# Designing a minibinder against a plasmid pRiA4b ORF-3 family protein

The target is a plasmid pRiA4b ORF-3 family protein from Levilactobacillus, or possibly one domain of it.

Target sequence: MSEKPIAMEITIKLKDVRPATWRTLLVPIDIRYDQLHVLLQLAFGWENEHLYGFWSKGNREQMYVQSVDEWGDSGDMPASQGHLYTDVAVGPVIYEYDFGDSWEHVITLKHLLTATQLAGRQLPSCVRGSGANRLEDARGKGVDGQGDRYNREAVNLLLAHWKTAEKAMNAEKWYF

The site is a largely helical surface with a nonpolar center, bordered by polar and charged residues. The binder is a small helical protein of 67 residues.

Starting binder sequence: MSKEKKEVFKQAKESFSRLEEVGFTDTANLFRELIDVDPEDLTIEELKSILKDFRKFLDDWDKEMNQ

At the start, Leu30, Phe31 and Leu34 on binder helix 2 cover a target patch that includes Leu42, Leu157, Leu158 and Ala165. The beginning of that helix hydrogen bonds to Asp148 in a target loop, while binder helix 3 lies along the target from Glu153 to Thr164.

Every structure and every effect on binding described here is a computer prediction, not a measurement. Each design makes one change to the current lead, the best design so far, and is compared with it.

## Design 1: Leu42 to His

Changing binder Leu42 to His has a neutral predicted effect, so the starting sequence remains the current lead. This loop leucine rests against target Thr164, whereas histidine only grazes Thr164 and Lys167. The lost packing appears to matter little.

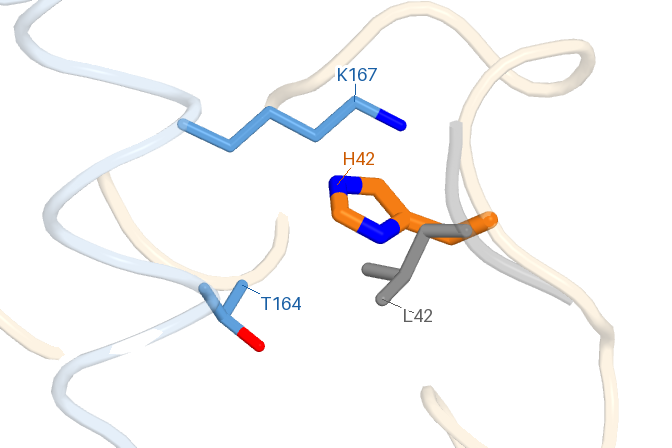
Binder Leu42 to His, with the old side chain in gray, the new one in orange, and target Thr164 and Lys167 in blue. The close-ups each come from a single predicted structure, whose polar contacts are dashed; the text follows the consensus of the predictions, so the two can differ.

## Design 2: Asp26 to His

For Asp26 to His, early in binder helix 2, the predicted effect is negative, and Asp stays. Aspartate hydrogen bonds to target Asn133 and to the backbone of Asp148, despite the nearby like charge. Histidine keeps the bond from its own backbone to Asp148, but its side chain bonds instead to target Glu47 and the Gly45 backbone. The original partners seem to be worth more.

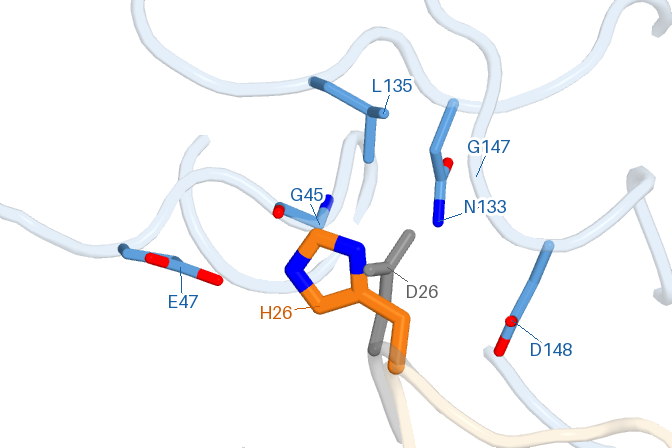
Asp26 to His, with target Gly45, Glu47, Asn133 and Asp148.

## Design 3: Leu34 to His

Replacing Leu34 with His in helix 2 has a negative predicted effect and is not kept. Leucine lies against target Thr164 and Ala165. Histidine retains only Ala165, and binder Val37 loses its contact with target Ala168. A polar ring probably fits these small, methyl-bearing residues less well than an aliphatic chain.

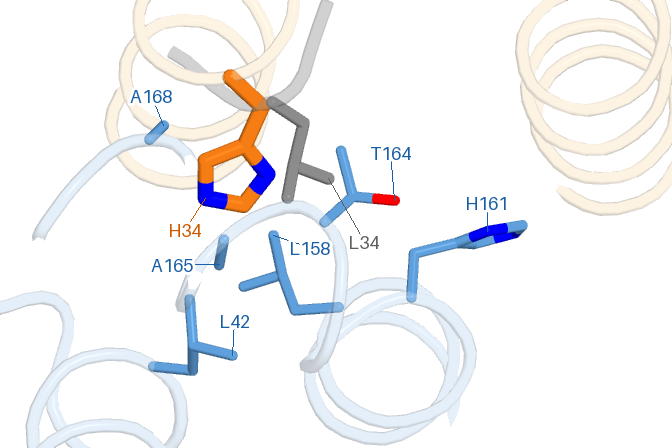
Leu34 to His, with target His161, Thr164, Ala165 and Ala168.

## Design 4: Leu34 to Ile

With Leu34 to Ile, the predicted effect is positive, and this design becomes the current lead. Isoleucine touches the same target residues, Thr164 and Ala165, while binder Phe31 gains contact with target His161. That gain also appears in designs 2 and 3, so the contacts alone do not explain the improvement.

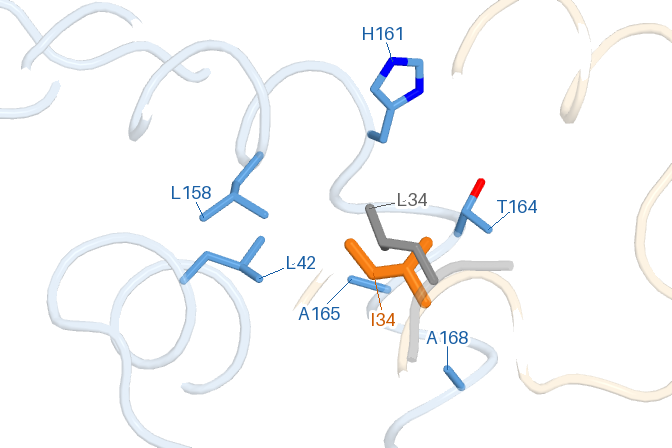
Leu34 to Ile, beside target His161, Thr164, Ala165 and Ala168.

## Design 5: Asp26 to Arg

Asp26 to Arg comes out negative in the prediction and is dropped. Arginine forms a salt bridge with target Glu47 and hydrogen bonds to the backbones of Gly45 and Trp46, while binder Leu30 loses contact with Gly45. Like histidine, it gives up the side-chain bonds to target Asn133 and the Asp148 backbone. Complementary charge apparently cannot replace the bonds of a short, well-placed acceptor.

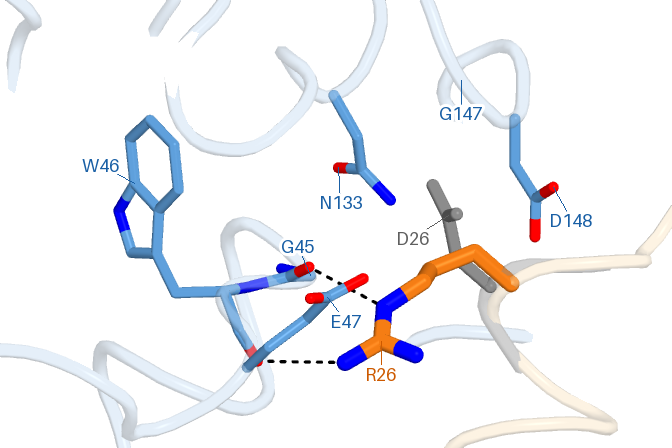
Asp26 to Arg, with target Gly45, Trp46, Glu47, Asn133 and Asp148.

## Design 6: Glu33 to Lys

The predicted effect of Glu33 to Lys, on helix 2, is positive, and Lys33 joins Ile34 in the current lead. Glutamate only brushes target Glu47 and Ala168. Lysine makes a salt bridge with target Glu49 and leans on Trp174. Nearby, binder Ile34 gains target Ala168 and Trp174, and binder Val37 reaches target Lys173.

Reversing the charge beside an acidic loop plausibly helps, as may the added packing. The salt bridge does not persist in later leads, although the Trp174 contact does.

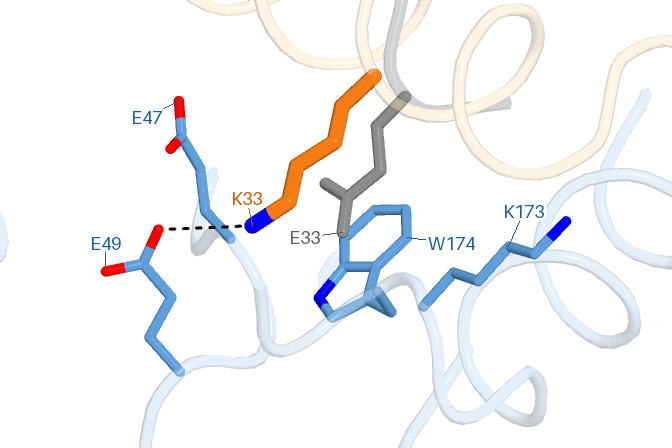
Glu33 to Lys, with target Glu47, Glu49, Lys173 and Trp174.

## Design 7: Phe57 to Leu

On helix 3, Phe57 to Leu gives a negative predicted effect, so Phe is retained. Both side chains contact target Glu153, Ala154 and Leu157, but the broad ring may cover them better. Other contacts shift too: binder Asp53 meets target Leu157, binder Lys56 pairs with Glu153, binder Asp60 brings a like charge near that glutamate, and binder Asp41 loses its backbone bond to target Lys167. No single cause can be isolated.

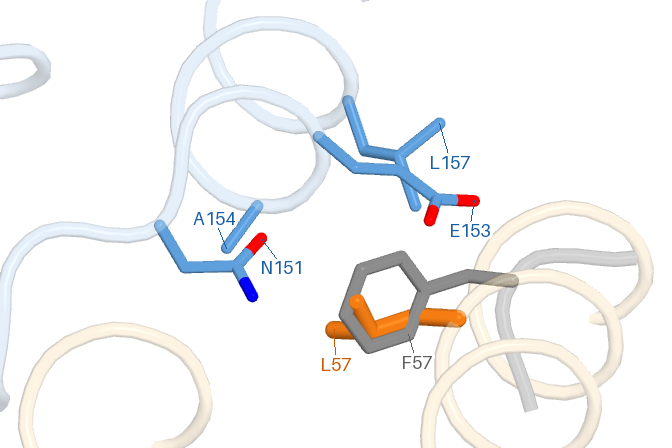
Phe57 to Leu, with target Asn151, Glu153, Ala154 and Leu157.

## Design 8: Phe54 to Trp

When Phe54 in helix 3 becomes Trp, the predicted effect is negative, and the current lead stands. Phenylalanine contacts target Leu157, and tryptophan adds Ala154 and Leu158. Elsewhere, however, binder Val37 loses target Trp174, and binder Asp38 loses a salt bridge to target Lys173. The larger ring may shift how the binder sits, gaining local contacts at the expense of distant ones.

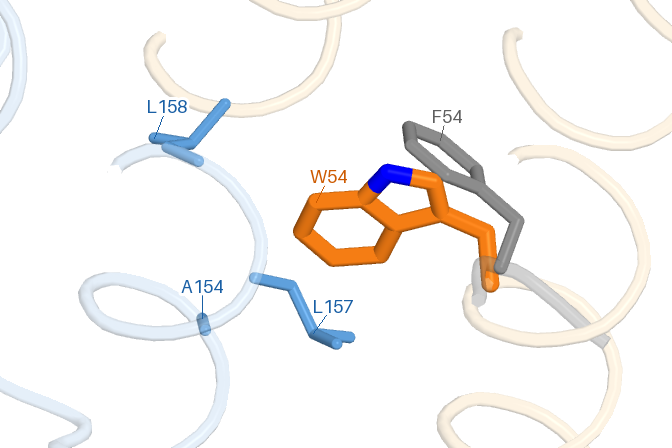
Phe54 to Trp, with target Ala154, Leu157 and Leu158.

## Design 9: Phe54 to Val

Phe54 to Val has a positive predicted effect and is carried forward. Valine still reaches target Leu157, and binder Glu46 now settles against target Thr164. Together with the tryptophan result, this suggests that less bulk at position 54 lets helix 3 sit more comfortably on the target.

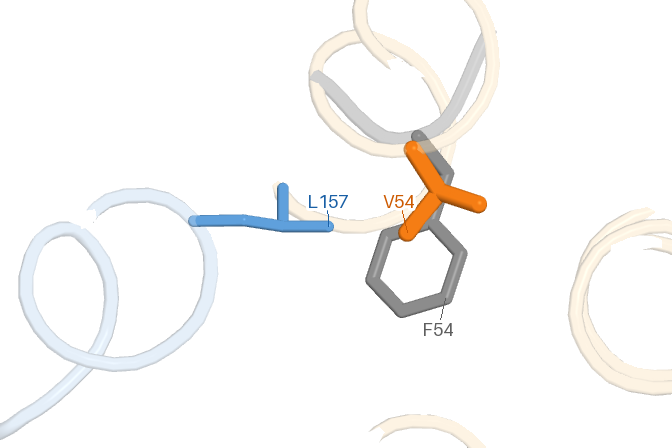
Phe54 to Val, next to target Leu157.

## Design 10: Ser49 to Ala

The prediction for Ser49 to Ala is neutral, and Ser stays. Either residue at this helix 3 position only skims target His161, so the serine hydroxyl seems to contribute little.

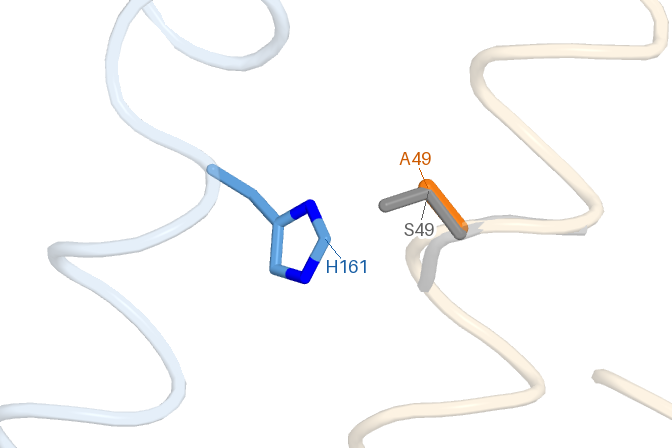
Ser49 to Ala, near target His161.

## Design 11: Lys33 to Arg

Changing Lys33 to Arg is neutral in its predicted effect, and Lys remains. In the current lead, lysine simply rests on target Trp174. Arginine keeps that contact, bonds to the Trp174 backbone and forms salt bridges with target Glu47 and Glu49, but binder Ile34 loses Trp174. That loss may offset the gains, and exposed salt bridges often add little because water competes for the charges.

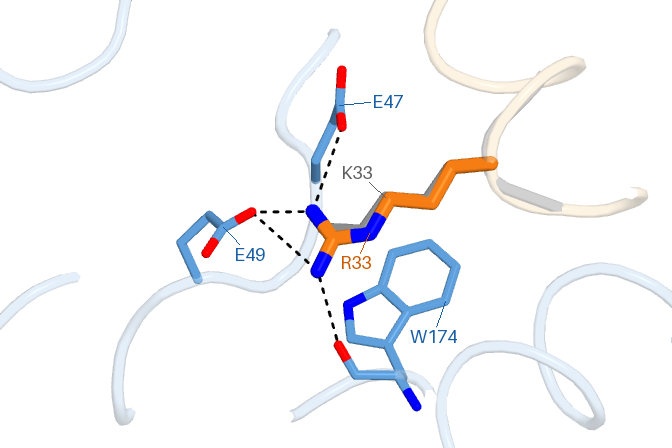
Lys33 to Arg, with target Glu47, Glu49 and Trp174.

## Design 12: Thr25 to Arg

At the beginning of helix 2, Thr25 to Arg has a neutral predicted effect and is not adopted. Both residues bond to target Asp148 through their backbone, which likely explains why the side chain makes little difference.

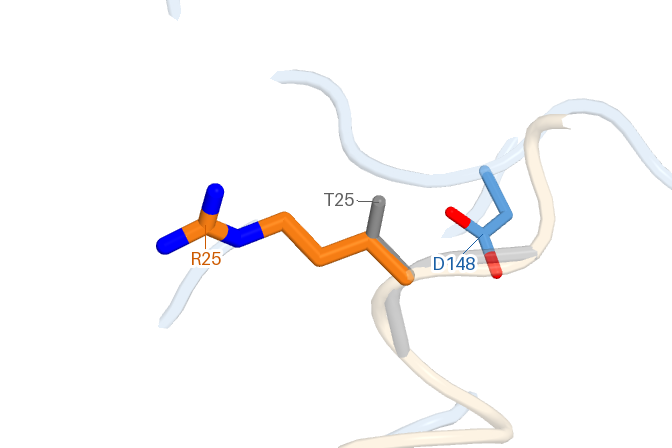
Thr25 to Arg, beside target Asp148.

## Design 13: Lys13 to Tyr

For Lys13 to Tyr, the predicted effect is neutral, leaving the current lead in place. Neither residue at this helix 1 position makes lasting contact with the target. Binder Asp41 stops packing against target Lys167, at no evident cost.

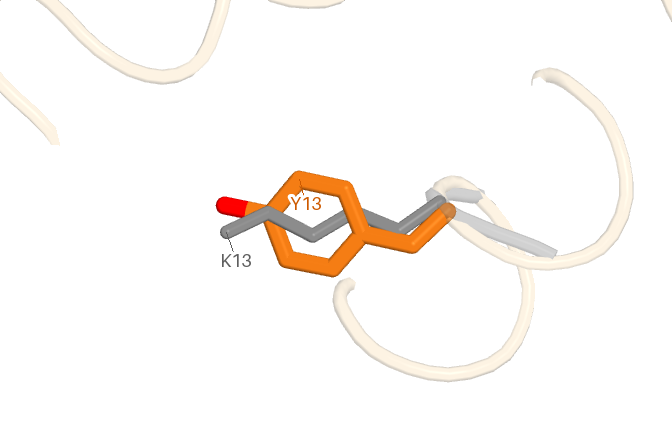
Lys13 to Tyr, with no target residue close enough to be drawn.

## Design 14: Ser49 to Gly

Ser49 to Gly is predicted to be neutral and is set aside. Glycine, like serine, makes only glancing contact with target His161, and binder Asp53 loses its packing there. Glycine generally destabilizes helices, but no clear penalty appears here.

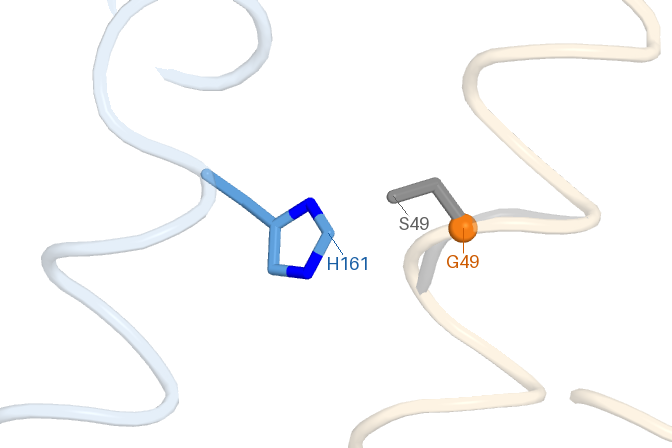
Ser49 to Gly, near target His161.

## Design 15: Ile34 to Leu

Returning Ile34 to Leu has a neutral predicted effect, so Ile stays. Leucine keeps target Ala165 and Trp174, but both it and binder Glu46 lose Thr164. The advantage of isoleucine in design 4 may depend on its surroundings, which now include binder Lys33 and Val54.

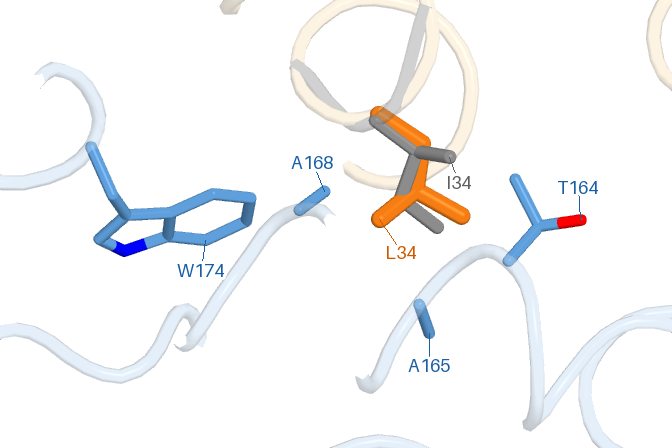
Ile34 to Leu, with target Thr164, Ala165, Ala168 and Trp174.

## Design 16: Ile34 to Met

With Ile34 to Met, the predicted effect is also neutral, and the current lead is unchanged. Methionine holds target Thr164 and Ala165 but not Trp174. Binder Glu46 and Asp53 lose their packing against target Thr164 and His161, respectively. The position seems to accept several nonpolar shapes.

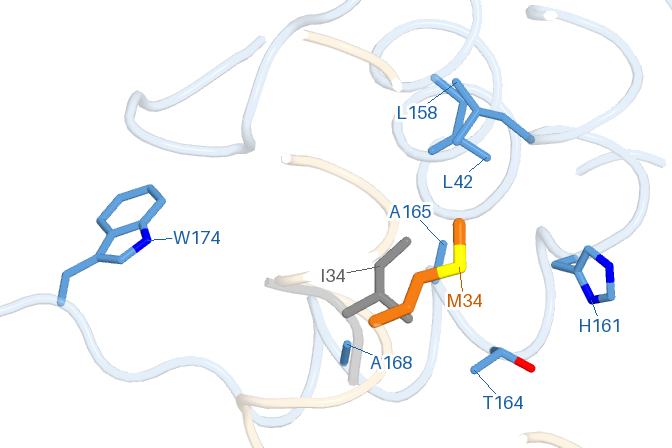
Ile34 to Met, with target Leu42, Leu158, Thr164, Ala165 and Trp174.

## Design 17: Glu46 to Ile

Glu46 to Ile, in helix 3, yields a neutral predicted effect and is not kept. Isoleucine preserves the contact with target Thr164 but cannot form glutamate's salt bridge to Lys167. Binder Asp41 also loses its backbone bond and packing with Lys167, and binder Asp53 its packing with target His161. These contacts appear dispensable, unless the more nonpolar side chain compensates.

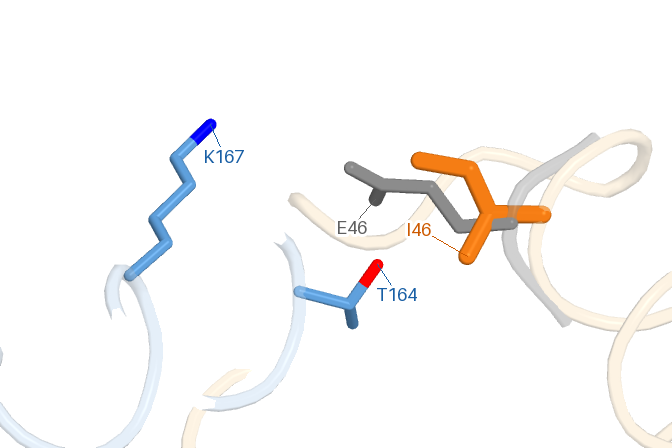
Glu46 to Ile, with target Thr164 and Lys167.

## Design 18: Phe24 to Leu

The predicted effect of Phe24 to Leu is neutral, and Phe stays. From the loop before helix 2, both side chains lie against target Asn151 and Ala154, so an aromatic ring seems unnecessary here.

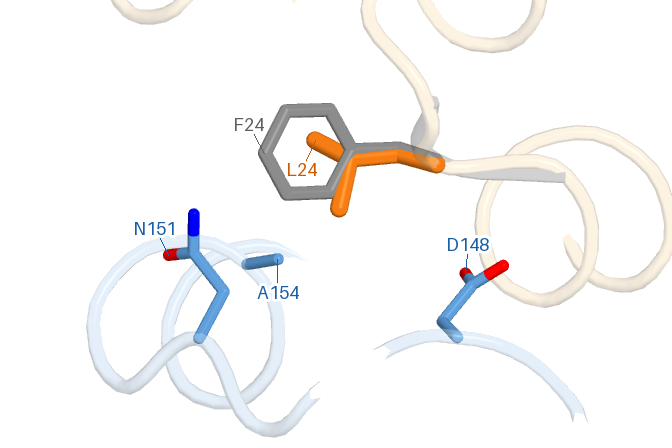
Phe24 to Leu, with target Asp148, Asn151 and Ala154.

## The final design

The best design overall is design 9, which combines Glu33 to Lys, Leu34 to Ile and Phe54 to Val. It is predicted to be far better than the start, and its interface is modelled with confidence.

Final binder sequence: MSKEKKEVFKQAKESFSRLEEVGFTDTANLFRKIIDVDPEDLTIEELKSILKDVRKFLDDWDKEMNQ

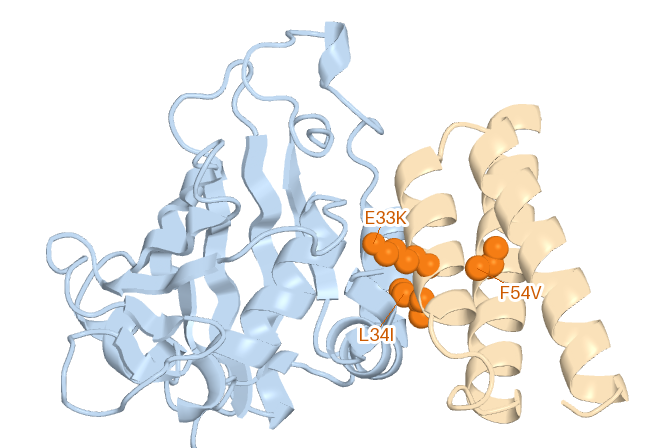
The final complex, with the target in pale blue, the binder in pale orange, and the changed side chains Lys33, Ile34 and Val54 as orange spheres.

## What this target wants from a binder

The predictions favor a nonpolar face on helix 2 with a polar anchor at its beginning. Binder residues 25 to 27 hold target Asp148 through backbone hydrogen bonds, and Asp26 also bonds to target Asn133. Binder Leu30 and Phe31 cover the target's leucine patch, and Val37 reaches target Ala168, Lys173 and Trp174, although no design varies these three. Position 33 does better with Lys or Arg than with Glu, and position 34 suits Ile, with Leu and Met comparable in the final setting.

On helix 3, the predictions favor a small nonpolar residue such as Val at 54 and Phe at 57, both against target Leu157, while binder Asp53 hydrogen bonds to target His161. Binder positions 13, 24, 25, 42, 46 and 49 tolerate the changes tried.

The choices predicted to hurt are His or Arg at 26, His at 34, Trp at 54 and Leu at 57. Several of these create new contacts, so any local gain has to be weighed against what the rest of the interface loses.